The surface that this binder covers on the catalytic subunit of molybdopterin synthase takes in one face of a helix, the loop leading into it and the neighbouring strands. It offers methionines and aromatic rings for nonpolar contact, with charged side chains nearby. Every structure and outcome described here is a prediction, with no measured affinity behind it.

The target sequence is: MPRIHVQVQTEPFDPTHESTLLLAGHPDVGAMASFVGLVRGDGGLCSMELEHYPGMTESMMTRIAESAVSRFGLLGCTIIHRVGRLTVGAPIVLVLCTAAHRGTAFAAVEFVMDWLKSRAPFWKKEEFSDGRIQWVQPREQDAHSLQRWEDGQGDSPGIASPSSPAPPSKAE

The starting binder, a 64-residue minibinder, is: MVIELASKGDRVLDLGFFDDVDDDTEYWLFVRDKKTGKILAAVPKVSRRDLEKAIEKVKRRYGL

The two are predicted to dock like this:
């Protein structure tokens, strides 16, 4: 049975402890790949404060892990993401993937990280050394794309947002 | 995906859903404080059938 562990937390994670948990009782694992993302100081960034969307963020992370397990035949996948206030250099995300072979494990980590960066919903405030503060909202472009359905020029409902934004677009 | 449905004063109502889900799409409603970014309330796993009613209830409770 593939082992999946997904967590959003304010506390630091321990990659060695998480690796031990993921490897326990899995004699068929031939490789484990890991990634630790860190807060970078590019552009004068000093710190950030992260919030997630409780329940929803965890569900998306779980879907990403499940997709990775299915796509790559993983034996295990751990994703831990931090929230709260993080300074430059702080670890922010841990991804572990276990598989029979190293190429699979590495590819899976890259897949998970690409999807986390693009699909996991977080709301964040970035603070810079020159005193600038920048609020970053998730998927602002997607919200604008859906507004045409909410302004009464949308599909069949004619009213209200709840009916309009439900179906995903079959965009090319 | 998360989109803003309504705002009044410092309160924002956000709608969350996954854009690659089938006919059984599950929705989340979030009330967010605009100034602090904190999530004040969440209504998880709302069906499409119940969504409009859930939105109305949240709007009444939080003055949106």
């Amino acid at each position: 049975m593939p082992r999946i562990h997904v967590q959003v937390q304010t506390e630091p994670f321990d990659p060695t402890h998480e690796s031990t948990l993921l490897l326990a009782g899995h004699p068929d694992v031939g490789a484990m790949a890991s990634f630790v993302g860190l807060v970078r100081g590019d552009g004068g960034l000093c710190s950030m404060e992260l919030e997630h969307y409780p329940g929803m963020t965890e569900s998306m992370m779980t879907r990403i892990a499940e997709s990775a397990v299915s796509r790559f035949g993983l034996l295990g996948c751990t994703i831990i993401h931090r929230v709260g206030r993080l300074t430059v250099g702080a670890p922010i995300v841990l991804v572990l993937c276990t598989a029979a072979h190293r190429g699979t494990a590495f590819a899976a980590v890259e897949f998970v990280m690409d999807w986390l960066k693009s699909r996991a919903p977080f709301w964040k405030k970035e603070e810079f050394s020159d005193g600038r503060i920048q609020w970053v909202q998730p998927r602002e472009q997607d919200a604008h794309s859906l507004q045409r359905w909410e302004d009464g020029q949308g599909d069949s409902p004619g009213i209200a947002s709840p009916s309009s934004p439900a179906p995903p677009s079959k965009a090319e | 995906m998360v989109i803003e449905l309504a705002s009044k004063g410092d309160r924002v109502l956000d709608l969350g859903f996954f854009d690659d889900v089938d006919d059984d799409t599950e929705y989340w409603l979030f009330v967010r404080d605009k100034k602090t970014g904190k999530i004040l309330a969440a209504v998880p796993k709302v069906s499409r059938r119940d969504l409009e009613k859930a939105i109305e209830k949240v709007k009444r409770r939080y003055g949106l």

At the outset, binder V2, F18, W28 and F30 surround target M56, with F18 extending along the helix to S59, M60 and R63. Binder F30 and I39 lie against target Y53 and P54, and binder R32 rests on target W123. Salt bridges join binder D19 to target R119, and binder K38 to target E49 and E51. Each mutant carries one or more replacements in the binder and is compared with the running best, initially this starting design.

The first mutant, V2Y, is predicted to bind more weakly. The valine, on the binder's first strand, fits against target Y53 and M56, whereas the tyrosine mutant cannot be placed on the target reliably. A large phenolic ring may be too much for this space.

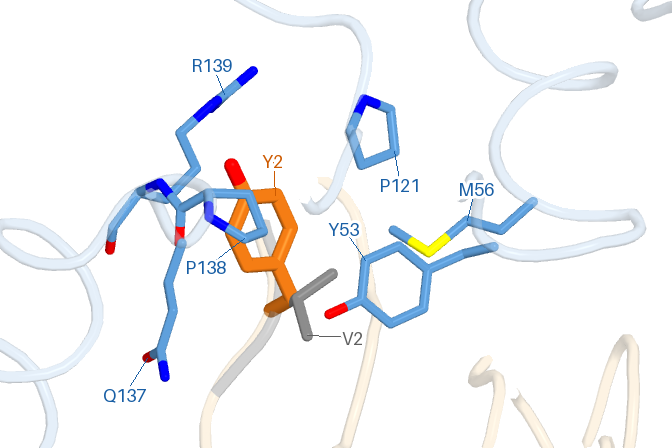
V2Y laid onto the earlier pose near target Y53, M56 and P121, with the old side chain gray, the new one orange and target residues blue. Dashes in these pictures mark polar contacts in a single prediction; the description keeps to bonds found in a majority of the models.

Together, I3V, G16K and F30A are predicted to be strongly deleterious. Binder I3 has no lasting contact and G16 only grazes target M56, but F30, on the third strand, covers target Y53, P54 and M56. The mutant's pose is uncertain. Removing the ring is a plausible cause, although putting a lysine so near the methionine could also contribute.

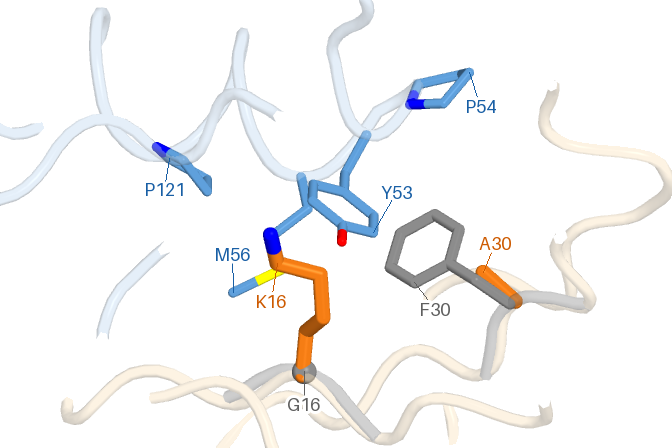
G16K and F30A laid onto the earlier pose, with target Y53, P54 and M56.

R48Y is predicted to be neutral. The arginine, in the binder's helix, makes no consistent contact with the target. The binder settles somewhat differently and the tyrosine brushes P168 and K170 in the target's C-terminal tail, apparently too lightly to matter. The starting design stays.

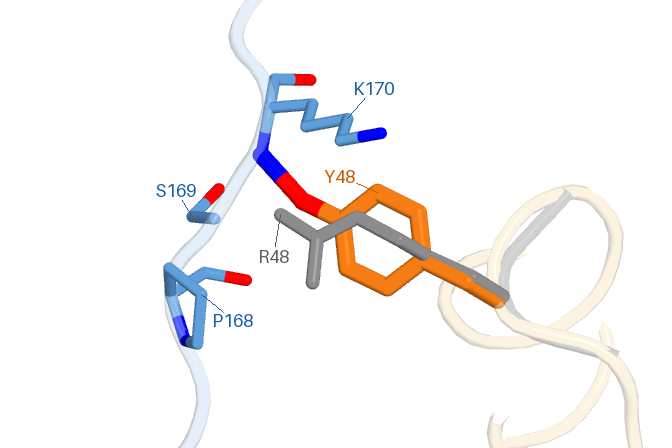
R48Y beside target P168, S169 and K170, with the old binder laid onto the new pose.

With F18L and L51T, computed binding is essentially unchanged, and neither is kept. Although the pose moves, leucine at binder loop position 18 meets the same target residues as phenylalanine: M56, S59, M60 and R63. Binder position 51 stays out of the interface. This stretch of target helix seems not to require an aromatic partner.

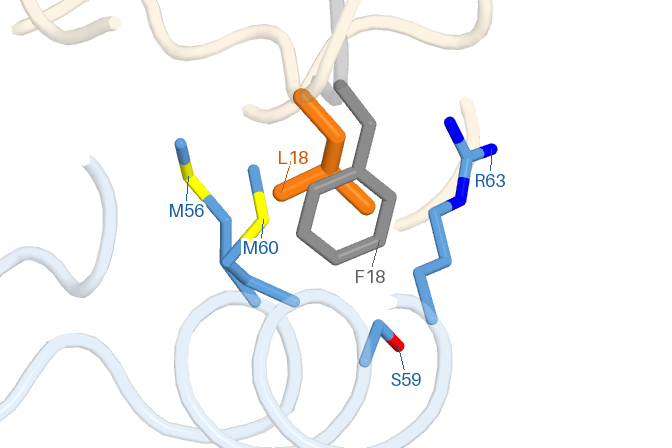
F18L with target M56, S59, M60 and R63.

The combination of R48I, L51Y and E52W is predicted to destabilize the complex. None of the original residues, all in the binder's helix, holds a regular contact with the target, and the mutant has no dependable pose. Exchanging charged residues for bulky hydrophobic ones might disturb the binder itself, but the contacts offer no explanation.

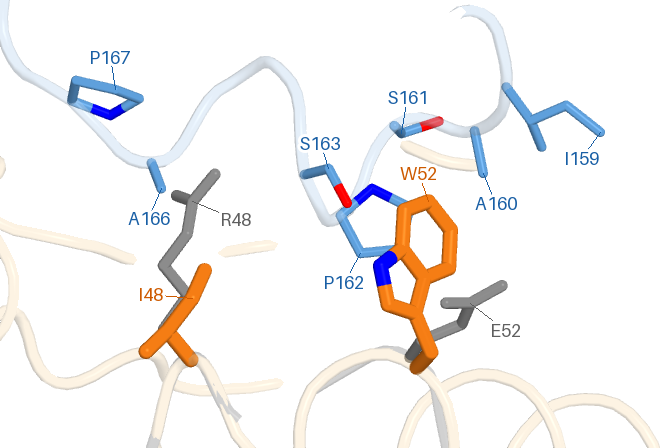
E52W and R48I laid onto the earlier pose, with target residues I159 to S163, A166 and P167.

Computed binding goes down with L5N. This leucine on the binder's first strand is not an interface residue, yet the asparagine mutant cannot be docked with confidence. Asparagine is polar and generally a poor strand former, so the effect may come through the binder's own fold.

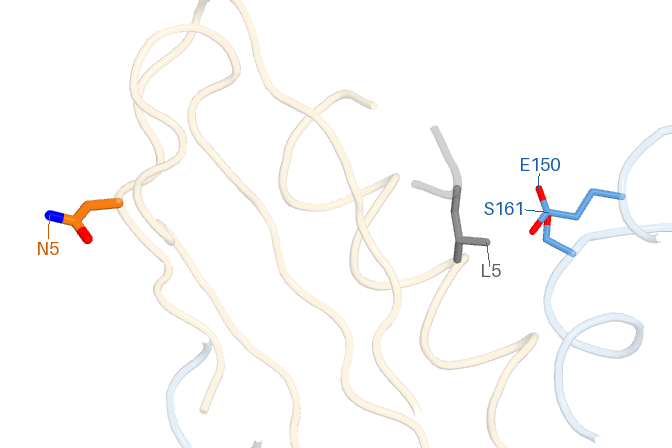
L5N laid onto the earlier pose, with target E150 and S161.

G37K is predicted to be beneficial and becomes the running best. The glycine, in a binder loop, only skims target E51 and W123. The lysine lies against both and reaches target W135 as well, while the pose adjusts and binder K38 gives up its salt bridge to target E49. Lysine plausibly suits the spot because its methylene chain can rest on tryptophan rings while its positive tip is near an acid.

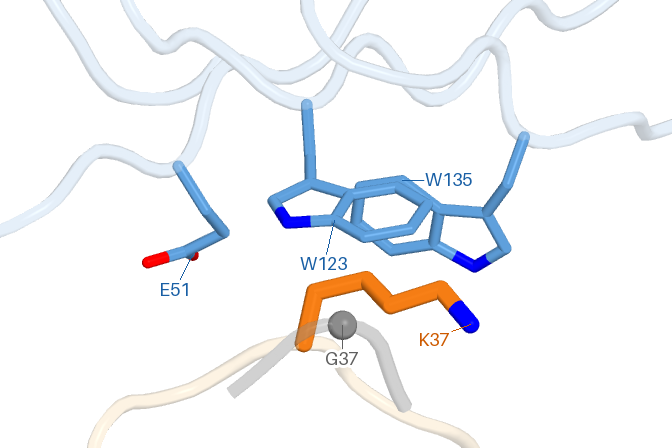
G37K with target E51, W123 and W135.

E52D leaves computed binding about where it is and is set aside. In the running best, this glutamate on the binder's helix makes glancing contact with target K170, which the shorter aspartate does not maintain. That contact appears to be worth little.

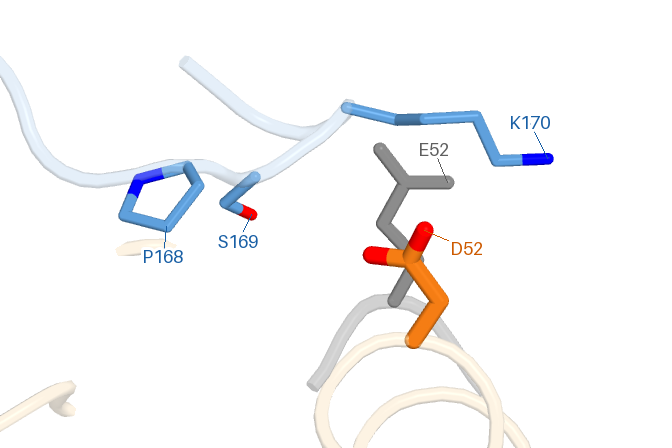
E52D with target P168, S169 and K170.

A mutant carrying E26Q and Y27R is predicted to bind more weakly. Binder E26, in a loop, forms a salt bridge with target R63, whereas the uncharged glutamine only grazes target S59 and R63 in an altered pose. Neither tyrosine nor arginine at binder position 27 engages the target. The lost charge pair is a reasonable suspect, though a change to the binder's third strand cannot be excluded.

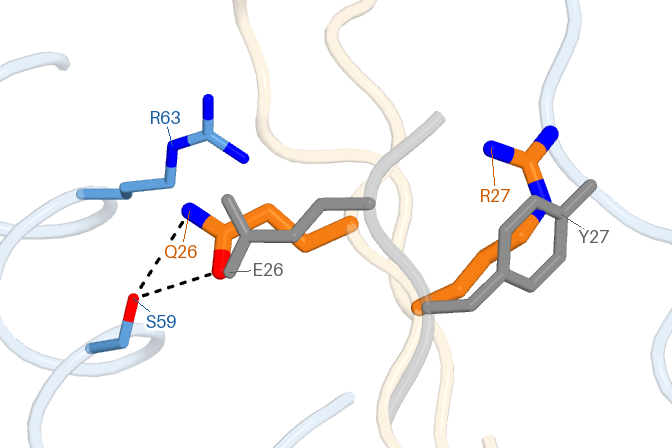
E26Q and Y27R with target S59 and R63, the old binder laid onto the new pose.

Pairing I39V with E52D is predicted to stabilize the complex, and both enter the running best. Valine at binder loop position 39 sits against target Y53 and P54 just as isoleucine does, and the aspartate again lets go of target K170. Since E52D alone is neutral in the same background, the gain probably comes from I39V. The smaller side chain may fit more comfortably, but its unchanged partners do not reveal why.

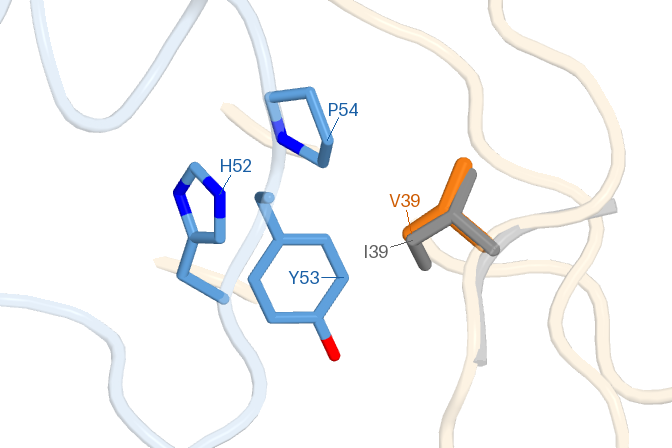
I39V with target H52, Y53 and P54.

Computed binding goes up with V2I, F18V and D20E, and all three are carried forward. Binder I2 keeps target Y53 and M56 as partners. Binder V18 retains target M56, M60 and R63, loses S59 and adds a backbone-to-backbone hydrogen bond with A160 in the target's tail. Binder E20 makes a similar bond with target G158, which the aspartate only brushes. Elsewhere, binder F17 gains target P167 and binder R48 gains target P168. The improvement may come from this closer hold on the tail, though no single replacement can be credited.

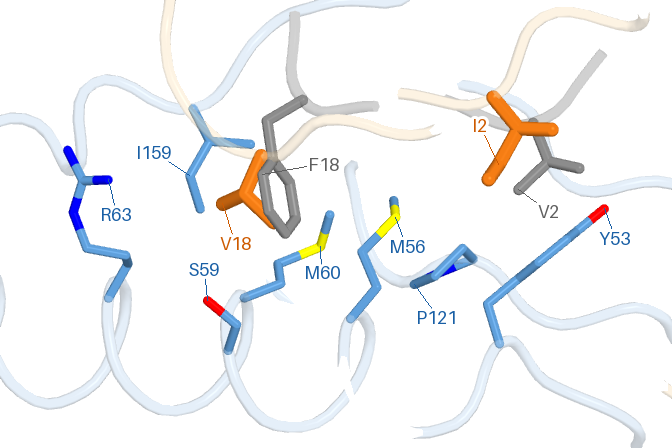
F18V and V2I with target Y53, M56, S59, M60 and R63.

R48S is predicted to be deleterious. The arginine now rests on target P168, a contact the serine does not keep. The binder moves, losing its backbone bonds to target A160 and G158 and the contact between binder F17 and target A160. New contacts from binder I2 to target P121, and from binder E26 to target S59 and R63, apparently fail to compensate. The wider release of the tail may matter more than the single proline contact.

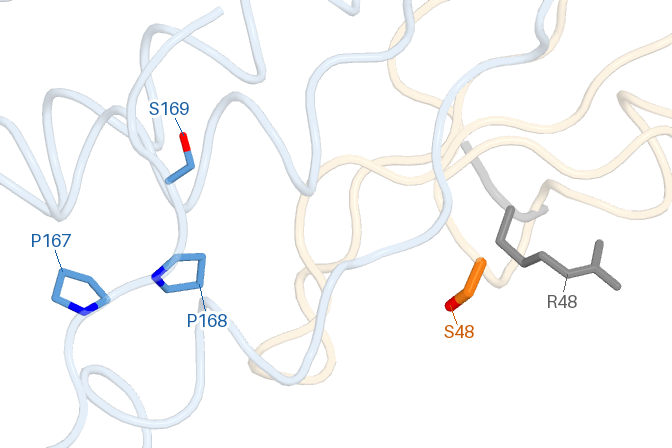
R48S with target P167, P168 and S169.

For T36V, computed binding goes down sharply. The threonine, in a binder loop, lightly touches target E51 and W135, and the valine only W135. Binder R32 also loses a hydrogen bond to target Y53 and binder K37 leaves target E51, although binder V18 and W28 pick up target S59. Valine is close to threonine in shape, which suggests that the hydroxyl helps hold this loop and its neighbours in position.

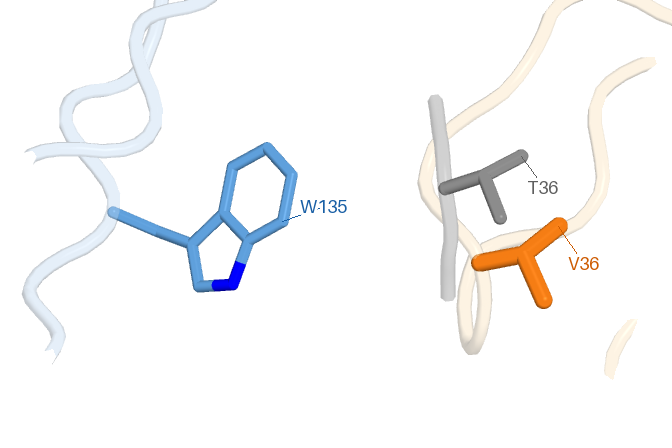
T36V with target W135.

I3Q, K37L and K38P in combination are predicted to destabilize the complex severely. Binder L37 still lies on target W123 and W135 but trades E51 for E49, and it has no charge to offer either acid. Proline at binder position 38 removes the salt bridge to target E51 and constrains the loop's backbone. Binder Q3 settles against target A166, which the isoleucine only skims. Losing both lysines beside an acidic patch is a likely cost, though the effects cannot be separated.

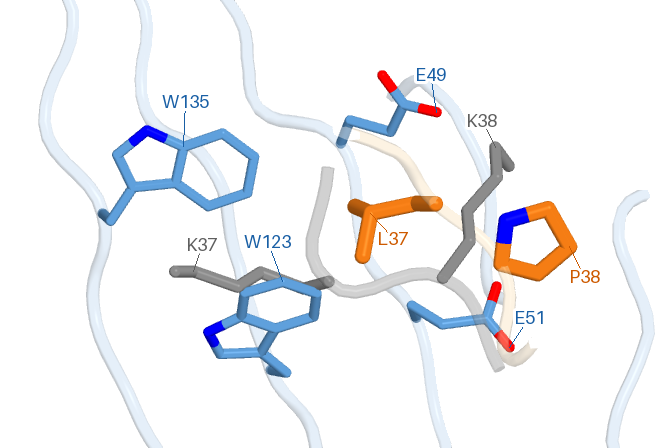
K37L and K38P with target E49, E51, W123 and W135, the old binder laid onto the new pose.

The single mutant K37S is predicted to bind far more weakly. The serine still meets target W123 and W135 but no longer reaches E51. Contact with the tryptophans alone thus seems insufficient, and lysine's length, its charge or both are probably needed.

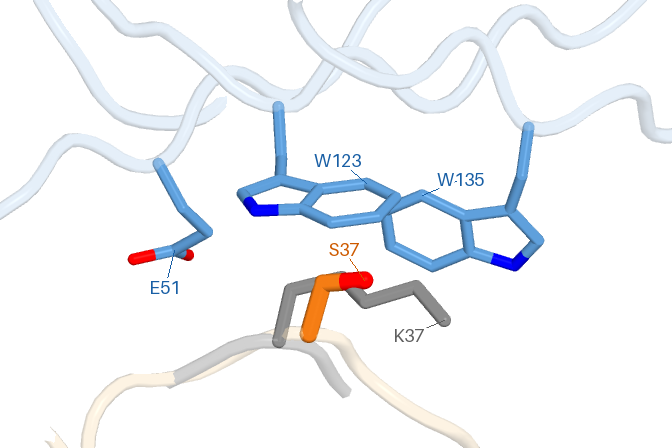
K37S with target E51, W123 and W135.

Introducing V18P and E20D lowers computed binding. Proline at binder position 18 keeps only target R63, giving up M56, M60 and the backbone bond to A160; it has no amide hydrogen to donate and restricts the loop's shape. Binder D20 exchanges the bond to target G158 for a salt bridge with target R63, while binder D19 switches from that arginine to target R119. Binder F17 and R48 also lose tail contacts. The rearranged charge pairs appear to be a poor substitute for the nonpolar and backbone contacts.

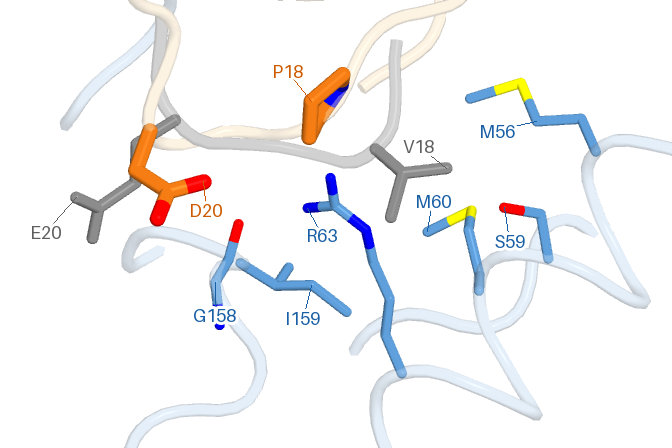
V18P and E20D with target M56, S59, M60, R63, G158 and I159.

The mutant combining D14K, E20Y and K37R is predicted to be highly deleterious. Binder D14, on the second strand, hydrogen-bonds to target Y53, which the lysine scarcely meets. Binder Y20 leaves target G158 and only grazes R119. Binder R37 forms a salt bridge with target E51 and keeps W135, but loses W123. In the displaced pose, binder V39 also leaves target Y53, and binder F17 and V18 release target A160. Binder R32 gains a salt bridge to target E51 and binder E26 a hydrogen bond to target S59, but these seem unable to offset such scattered losses.

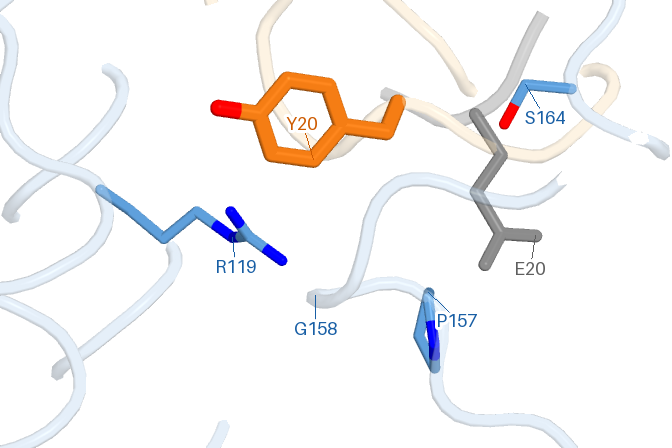
E20Y with target R119, P157, G158 and S164.

With F17W, K38R and R48V, the binder is predicted to bind more tightly, and this mutant becomes the running best. Tryptophan on the binder's second strand meets target A160 and P167 as phenylalanine does, but with a broader ring. Binder M1 gains target A160, binder V21 gains target P167, and binder V18 gains target S59. Meanwhile binder R38 only brushes target E51, without the lysine's salt bridge, and binder V48 does not hold target P168, so neither old contact is indispensable. Fuller nonpolar coverage of the tail may explain the gain, which belongs to the replacements as a group.

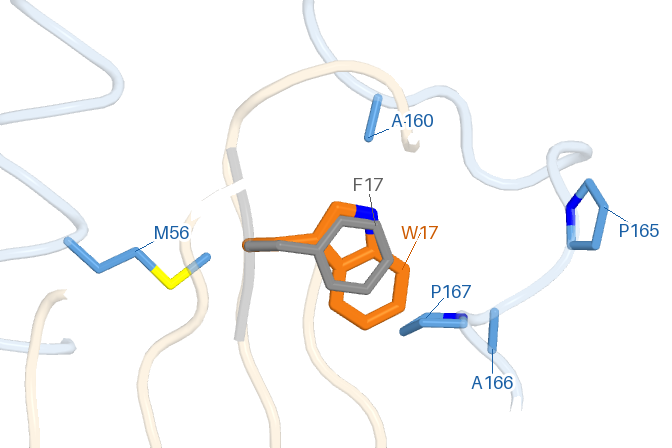
F17W with target M56, A160, P165, A166 and P167.

Computed binding falls steeply with V18Y and V39L. Binder V18 lies along the target helix and bonds to the A160 backbone, and binder V39 sits on target Y53 and P54, but the mutant has no trustworthy pose. Both replacements add bulk and remove branching next to the backbone. Crowding at either site is possible, although the starting design does accommodate phenylalanine at position 18.

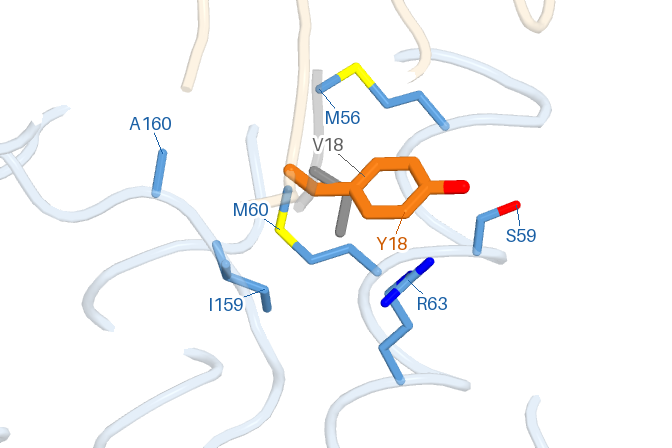
V18Y with target M56, S59, M60, R63, I159 and A160.

The best design overall carries V2I, F17W, F18V, D20E, G37K, K38R, I39V, R48V and E52D. It is predicted to bind far more tightly than the starting design, and its interface is modelled with confidence.

Its sequence is: MIIELASKGDRVLDLGWVDEVDDDTEYWLFVRDKKTKRVLAAVPKVSVRDLDKAIEKVKRRYGL

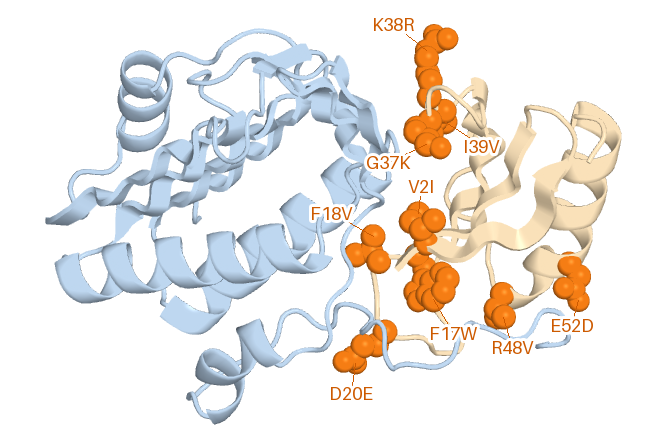
The whole final complex, with the target pale blue, the binder pale orange and the side chains that differ from the start as orange spheres.

The predictions favor a binder that covers target Y53, P54 and M56 and the adjoining helix with well-fitted nonpolar groups: aromatic rings at binder positions 28 and 30, and compact branched side chains at 2, 18 and 39. Polar partners border this core, with binder D14 and R32 hydrogen-bonding to target Y53 and binder D19 pairing with target R63. At target E51, W123 and W135, the clearest preference is for lysine at binder position 37, the only residue tried there that lies against all three, with threonine beside it at 36.

The predictions also favor holding the target's tail, through backbone bonds from binder positions 18 and 20 to target A160 and G158, and through nonpolar contact from binder M1, W17, V21 and Y27 across target A160 to P167. Tails rich in glycine, serine and proline are often flexible, so this part of the model deserves particular caution.

On the evidence of single replacements, the binder should avoid tyrosine at position 2, asparagine at 5, valine at 36 and serine at 37 or 48. Alanine at 30, proline at 18 or 38, lysine at 14, glutamine at 26 and extra bulk at 18 and 39 are also suspect, though each is seen only alongside other changes.